Mutating a minibinder against a HEAT repeat protein

The target is a HEAT repeat domain-containing protein from Eubacteriales.

Target sequence: MKMIREIKNLYKEINSFKKWAAKHYPQCDEEHDNGEWEFGVNSHFDEMVGAAEEVISKVDHEDADEELIDALLFVVARDNECENLADELIKHEGWFELLATRSVGSKYINAQWQFAKRVGEVECCKKLVYEFIESENEYTSRMALQTLADIDPEKAEEYAELMWNRGKYAEGSYEDEYQKIMALHVLHMIKSKKLEEYLDKAMESSYVYLKDNAEGIREQL

Starting binder sequence: MKDLKELEKEAVERLKETNPELSKNKRFLKAFLDIVSEILKSAGGKAKGLANAILFFVFSRMGRRPHRPGSPPAVAVRILVEILAEE

Every structure and outcome here is a computed prediction, not a laboratory measurement.

Are the binder mutations Lys30→Arg, Phe56→Pro and Arg64→Asn likely to strengthen binding? No, they are predicted to weaken it greatly. Arg30 keeps the salt bridge to target Asp87, but the binder shifts. Position 56 leaves target Gln146, Met182 and His185, and position 64 leaves target Trp113 and Tyr139. Proline removes an aromatic ring and may also distort its helix.

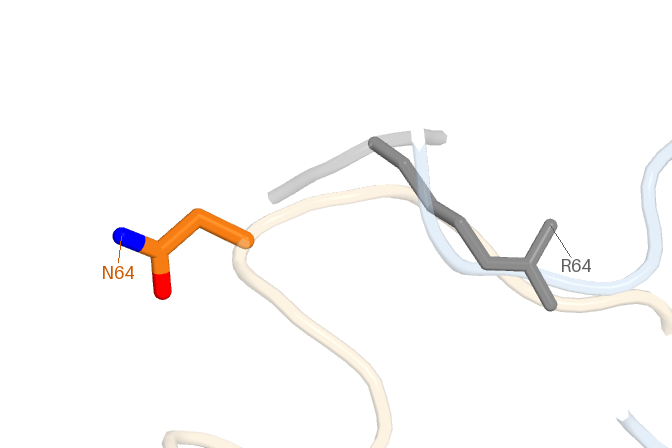
Arg64→Asn, with the old binder laid onto the new pose; old side chains are gray, new ones orange and target residues, where drawn, blue. Throughout, dashed lines are the polar contacts of just the one model drawn; only those that persist from model to model count as bonds in the text.

Relative to the running best, still the starting design, would Phe59→Asp and Arg64→Tyr be expected to raise or lower binding? Lower it, most likely. Asp59 still meets target Tyr209 but loses Tyr178, and a carboxylate probably suits these rings poorly. Tyr64 hydrogen bonds to target Trp113, while binder Arg65 loses its salt bridge to target Glu81.

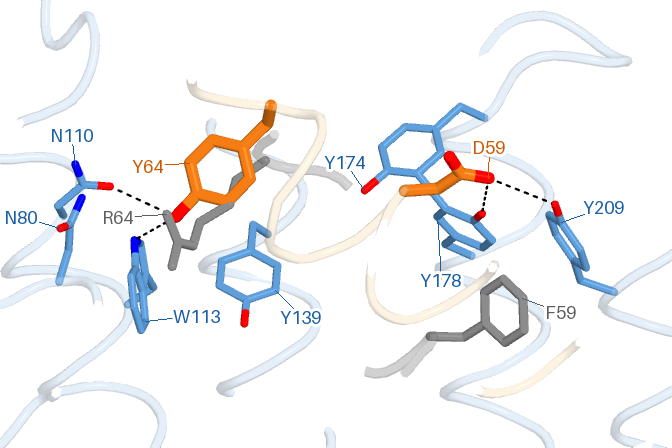
Arg64→Tyr and Phe59→Asp, with target Trp113, Tyr139, Tyr178 and Tyr209.

Do Arg27→Lys and Phe56→Asp leave binding unchanged? No, predicted binding falls sharply. Arg27 had paired with target Asp46 and Asp79, and Phe56 had rested against target Met182. The candidate cannot be placed reliably, so its contacts are unknown, though a charge at the nonpolar position 56 is a plausible liability.

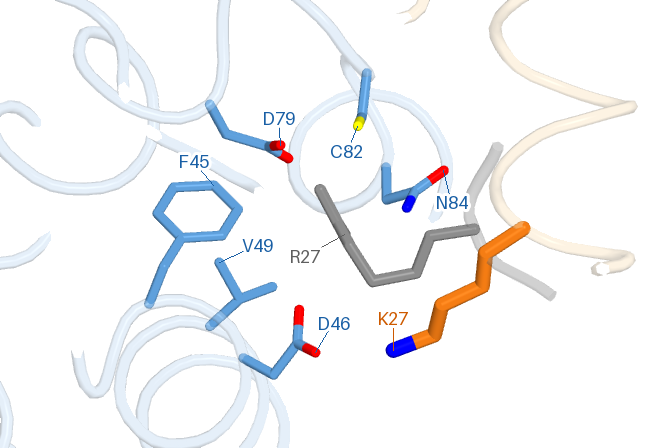
Arg27→Lys, with target Asp46, Asp79 and Asn84.

Are Arg27→Asn, Asp34→Leu and Arg65→Phe likely to strengthen binding? No, it is predicted to be much weaker. They remove an acid near target Asp87, but also the arginines that paired with target Asp46, Asp79 and Glu81. No dependable arrangement emerges to show which change matters.

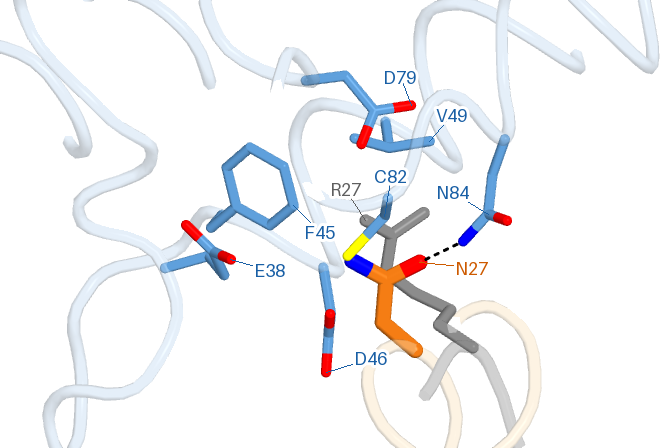
Arg27→Asn, with target Glu38, Asp46, Asp79 and Asn84.

Would Ala31→Leu and Pro72→Ile be expected to raise or lower binding? Lower it, by a wide margin. Both original residues sit against target Cys82. Leu31 keeps that contact and adds target Glu81, but Ile72 has no stable partner, and binder Lys30 loses its salt bridge to target Asp87. This patch may favor compact side chains.

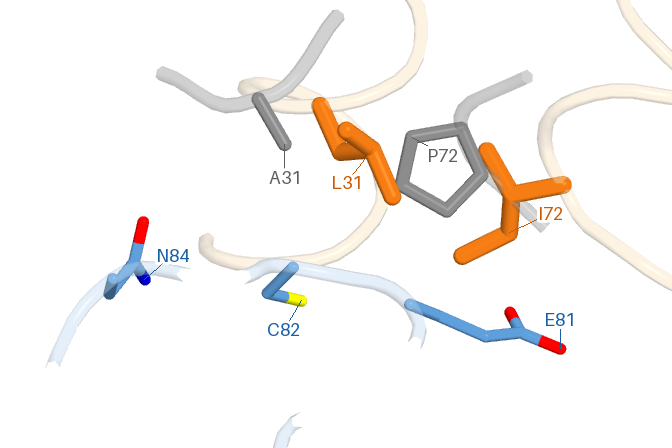
Ala31→Leu and Pro72→Ile, with target Glu81, Cys82 and Asn84.

Do Asn52→Ser, Phe56→Ser and Met62→Val, all in the binder's fourth helix, leave binding unchanged? No, modelled binding drops steeply. Ser52 loses target Gly216 and Gln220, and Ser56 only grazes target Asn213, suggesting that serine is too short to replace the lost packing. A new backbone hydrogen bond from Val62 to target Arg142 does not compensate.

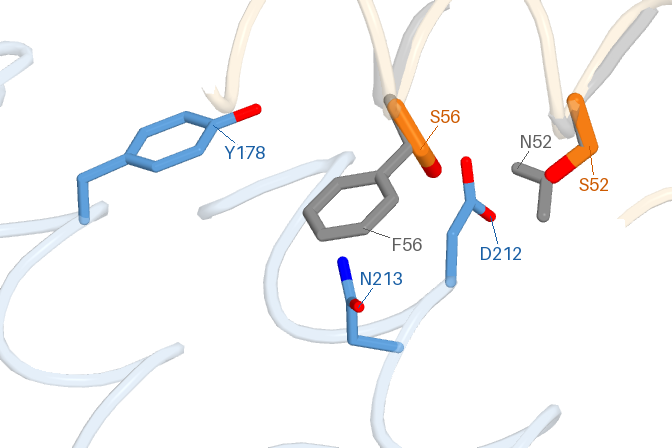
Asn52→Ser and Phe56→Ser, with the old binder laid onto the new pose beside target Tyr178, Asp212 and Asn213.

Are Ala31→Ile, Lys48→Leu and Phe59→Trp likely to strengthen binding? No, the prediction is far weaker binding. Ala31 had touched target Cys82, Lys48 target Glu219, and Phe59 target Tyr178 and Tyr209. Added bulk could crowd the interface, but the candidate's placement is too uncertain to tell.

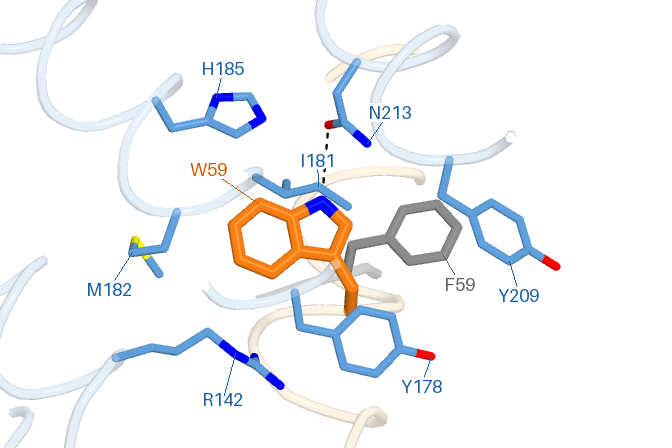
Phe59→Trp, with target Tyr178, Ile181 and Tyr209.

Would Phe56→Tyr and Met62→Ala be expected to raise or lower binding? Lower it, most likely. Tyr56 hydrogen bonds to target Gln146 and stays against His185, but loses Met182. Binder position 62 only brushes target Tyr139 either way, so the added hydroxyl is the likelier cause, although it is not tested alone.

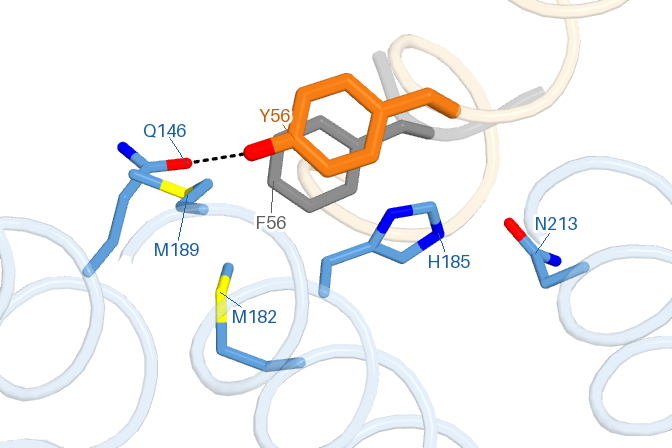
Phe56→Tyr, with target Gln146, Met182 and His185.

Do Lys48→Leu, Leu55→Ile and Phe56→Leu leave binding unchanged? No, computed binding goes down a long way. Ile55 gains target Tyr209, but Leu48 and Leu56 make only glancing contacts, and binder Ser60 and Arg61 lose backbone hydrogen bonds to target Arg142 and Tyr139. Hydrophobicity alone seems insufficient at position 56.

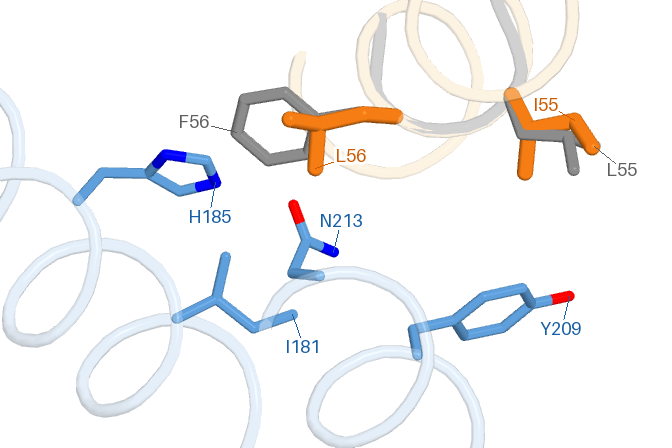
Phe56→Leu and Leu55→Ile, with the old binder laid onto the new pose beside target Ile181, His185 and Tyr209.

Are Asp34→Arg and Arg61→Asn likely to strengthen binding? Yes, it is predicted to improve. Asp34 had sat near target Asp87 and Arg61 near target Lys117, both like-charge pairs. Arg34 now forms salt bridges with target Glu83 and Asp87, although target Lys117 and Arg118 are close. Asn61 keeps the backbone bond to target Tyr139 and adds a hydrogen bond to Gln146. Better charge matching probably helps, and this candidate becomes the running best.

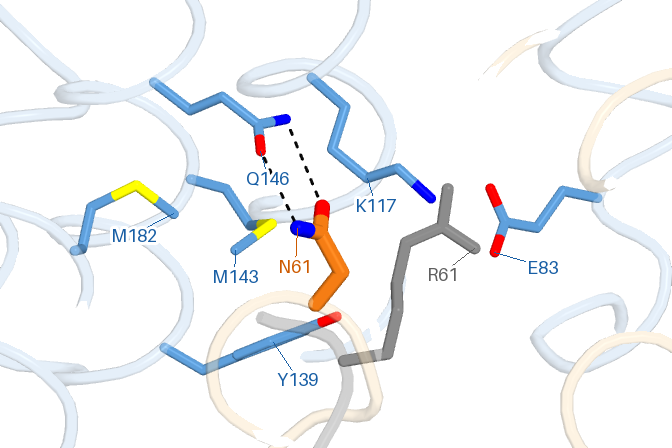
Arg61→Asn, with target Lys117, Tyr139 and Gln146.

Relative to that running best, would Arg27→Asn, Ser71→Asp and Pro73→Lys be expected to raise or lower binding? Raise it, most likely, and all three carry forward. Where Pro73 hardly reached the target, Lys73 pairs with target Glu83 and hydrogen bonds to the backbone of Asn80 and Glu81. Binder Asn27 trades its predecessor's salt bridges for a hydrogen bond to target Asp46. The lysine may offset both that trade and the placing of Asp71 beside acidic target Glu81.

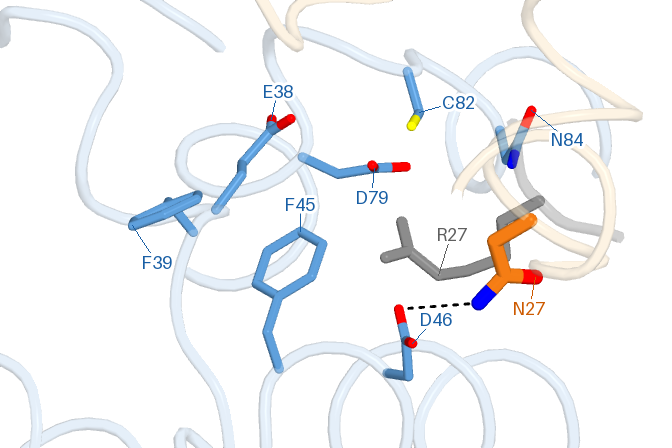
Arg27→Asn, with target Phe45, Asp46, Asp79 and Asn84.

Do Phe56→Pro, Arg68→Val and Lys73→His leave binding unchanged? No, predicted binding falls heavily. The binder shifts, Pro56 makes no lasting contact, and the salt bridges from positions 68 and 73 to target Glu81 and Glu83 disappear. Lost packing and lost charge pairing probably both contribute.

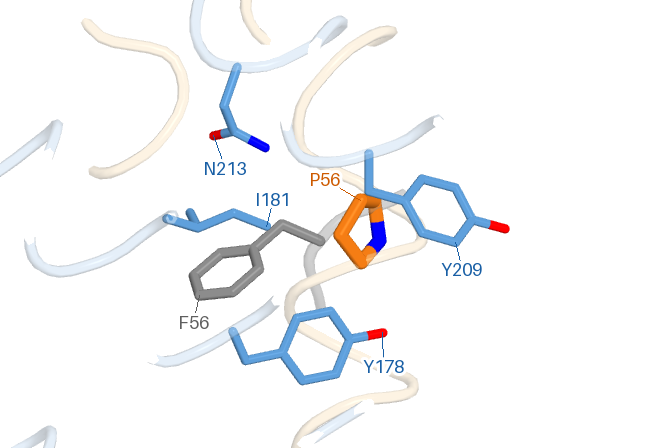
Phe56→Pro, with the old binder laid onto the new pose beside target Tyr178, Ile181 and Tyr209.

Are Arg34→His, Leu55→Phe and Arg64→Lys likely to strengthen binding? No, a large loss is predicted. His34 lacks the arginine's hydrogen bonds to target Cys82 and Asn84, perhaps for want of reach. Lys64 leaves target Asn80, Trp113 and Tyr139 for Tyr174. Closer packing of Phe55 against target Asp212 and Asn213 does not rescue the candidate.

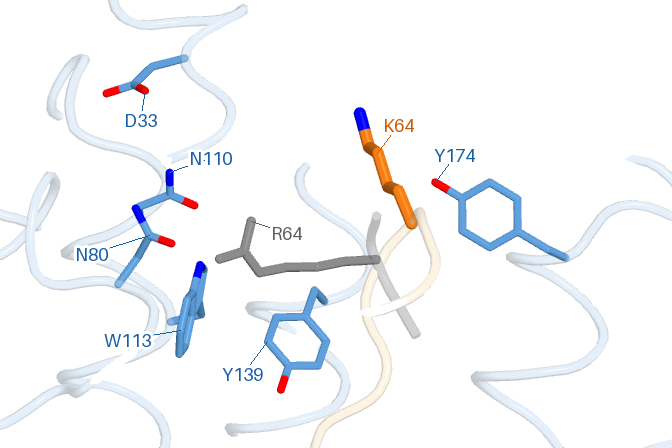
Arg64→Lys, with target Asn80, Trp113, Tyr139 and Tyr174.

Would Lys30→Arg and Ser60→Gln be expected to raise or lower binding? Neither; predicted binding is about the same, and the running best stays. Arg30 adds a salt bridge to target Glu53 but approaches Lys91. Gln60 hydrogen bonds to target Gln146, while binder Phe56 loses target Met182. Gains and losses appear to cancel.

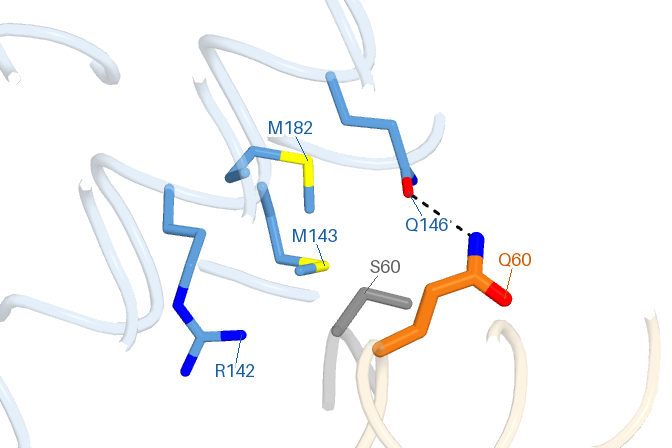
Ser60→Gln, with target Arg142, Gln146 and Met182.

Do Asn52→Tyr and Arg64→Gly leave binding unchanged? No, predicted binding goes up, and both join the running best. Asn52 had touched target Gly216 and Gln220. The larger Tyr52 lies against target His185, His188, Ile217 and Gln220, and hydrogen bonds to His185. Gly64, in a loop, gives up target Asn80, Trp113 and Tyr139. The tyrosine plausibly drives the gain, though a more flexible loop could contribute.

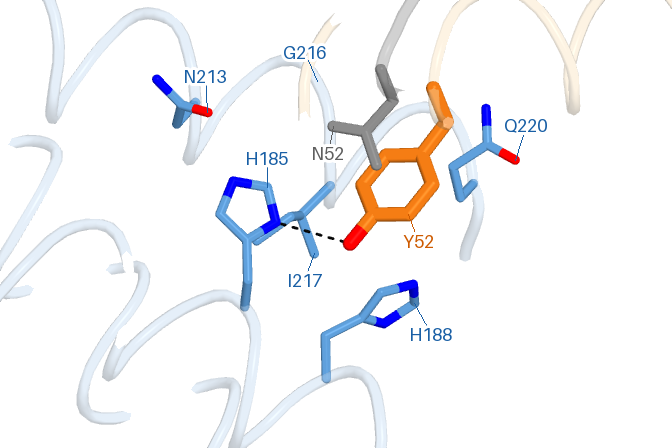
Asn52→Tyr, with target His185, His188, Ile217 and Gln220.

Are Asn27→Arg and Ser60→Ile likely to strengthen binding? No, they are predicted to be roughly neutral, and neither is kept. Arg27 gains a salt bridge to target Glu53, and Ile60 adds packing against target Arg142, Ile181 and His185. Losses nearby may balance this, as binder Leu55 leaves target Gly216 and binder Phe56 leaves target Met182.

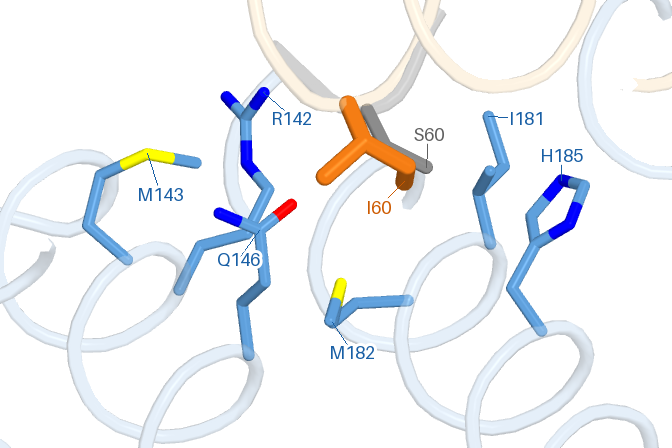
Ser60→Ile, with target Arg142, Ile181, Met182 and His185.

Would Lys48→Met, Phe59→Leu and Arg68→His be expected to raise or lower binding? Lower it, most likely. Met48 cannot make the lysine's hydrogen bond to the backbone of target Glu219, and His68 loses the salt bridges to target Glu38 and Glu81. Leu59 exchanges target Tyr209 and Asn213 for Tyr178 and Ile181. Removing positive charge beside target acids is a plausible cost.

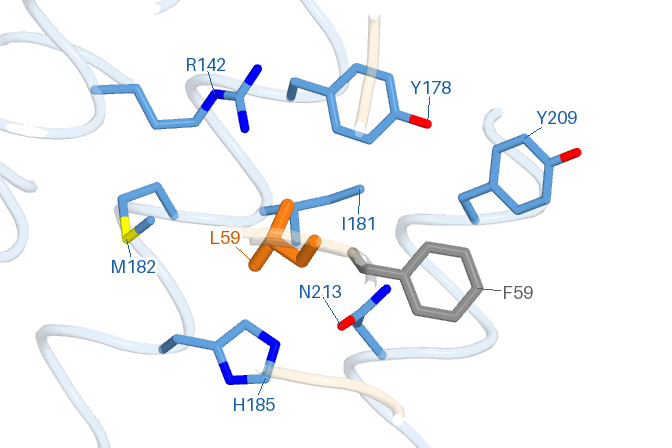
Phe59→Leu, with target Tyr178, Ile181, Tyr209 and Asn213.

The best design overall carries Arg27→Asn, Asp34→Arg, Asn52→Tyr, Arg61→Asn, Arg64→Gly, Ser71→Asp and Pro73→Lys. It is predicted to bind far better than the start, through a confidently modelled interface.

Final binder sequence: MKDLKELEKEAVERLKETNPELSKNKNFLKAFLRIVSEILKSAGGKAKGLAYAILFFVFSNMGGRPHRPGDPKAVAVRILVEILAEE

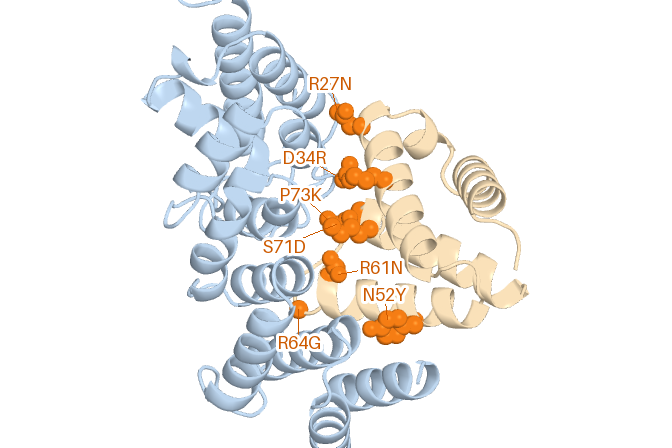
The final complex, with the target pale blue, the binder pale orange and side chains that differ from the start as orange spheres.

The predictions favor aromatic side chains along the binder's fourth helix: Tyr52 against target His185 and His188, Phe56 against target Gln146, Met182 and His185, and Phe59 against target Tyr209 and Asn213. Every candidate replacing either phenylalanine fares worse, though always alongside other mutations.

They also favor long, positive side chains facing the target's acids: Lys30 by target Glu53 and Glu88, Arg34 by target Asp87, Lys48 by target Glu219, Arg68 by target Glu38 and Glu81, and Lys73 by target Glu83. At binder position 61, where arginine approaches target Lys117, neutral asparagine appears preferable. Positions 27 and 60 tolerate some variety, and position 64 can do without a side chain.

The changes to avoid, on these predictions, are proline, small, acidic or even closely related substitutes for binder Phe56, bulkier replacements for Ala31 and Pro72 over target Cys82, and removal of the positive charges at binder positions 34, 48, 68 and 73.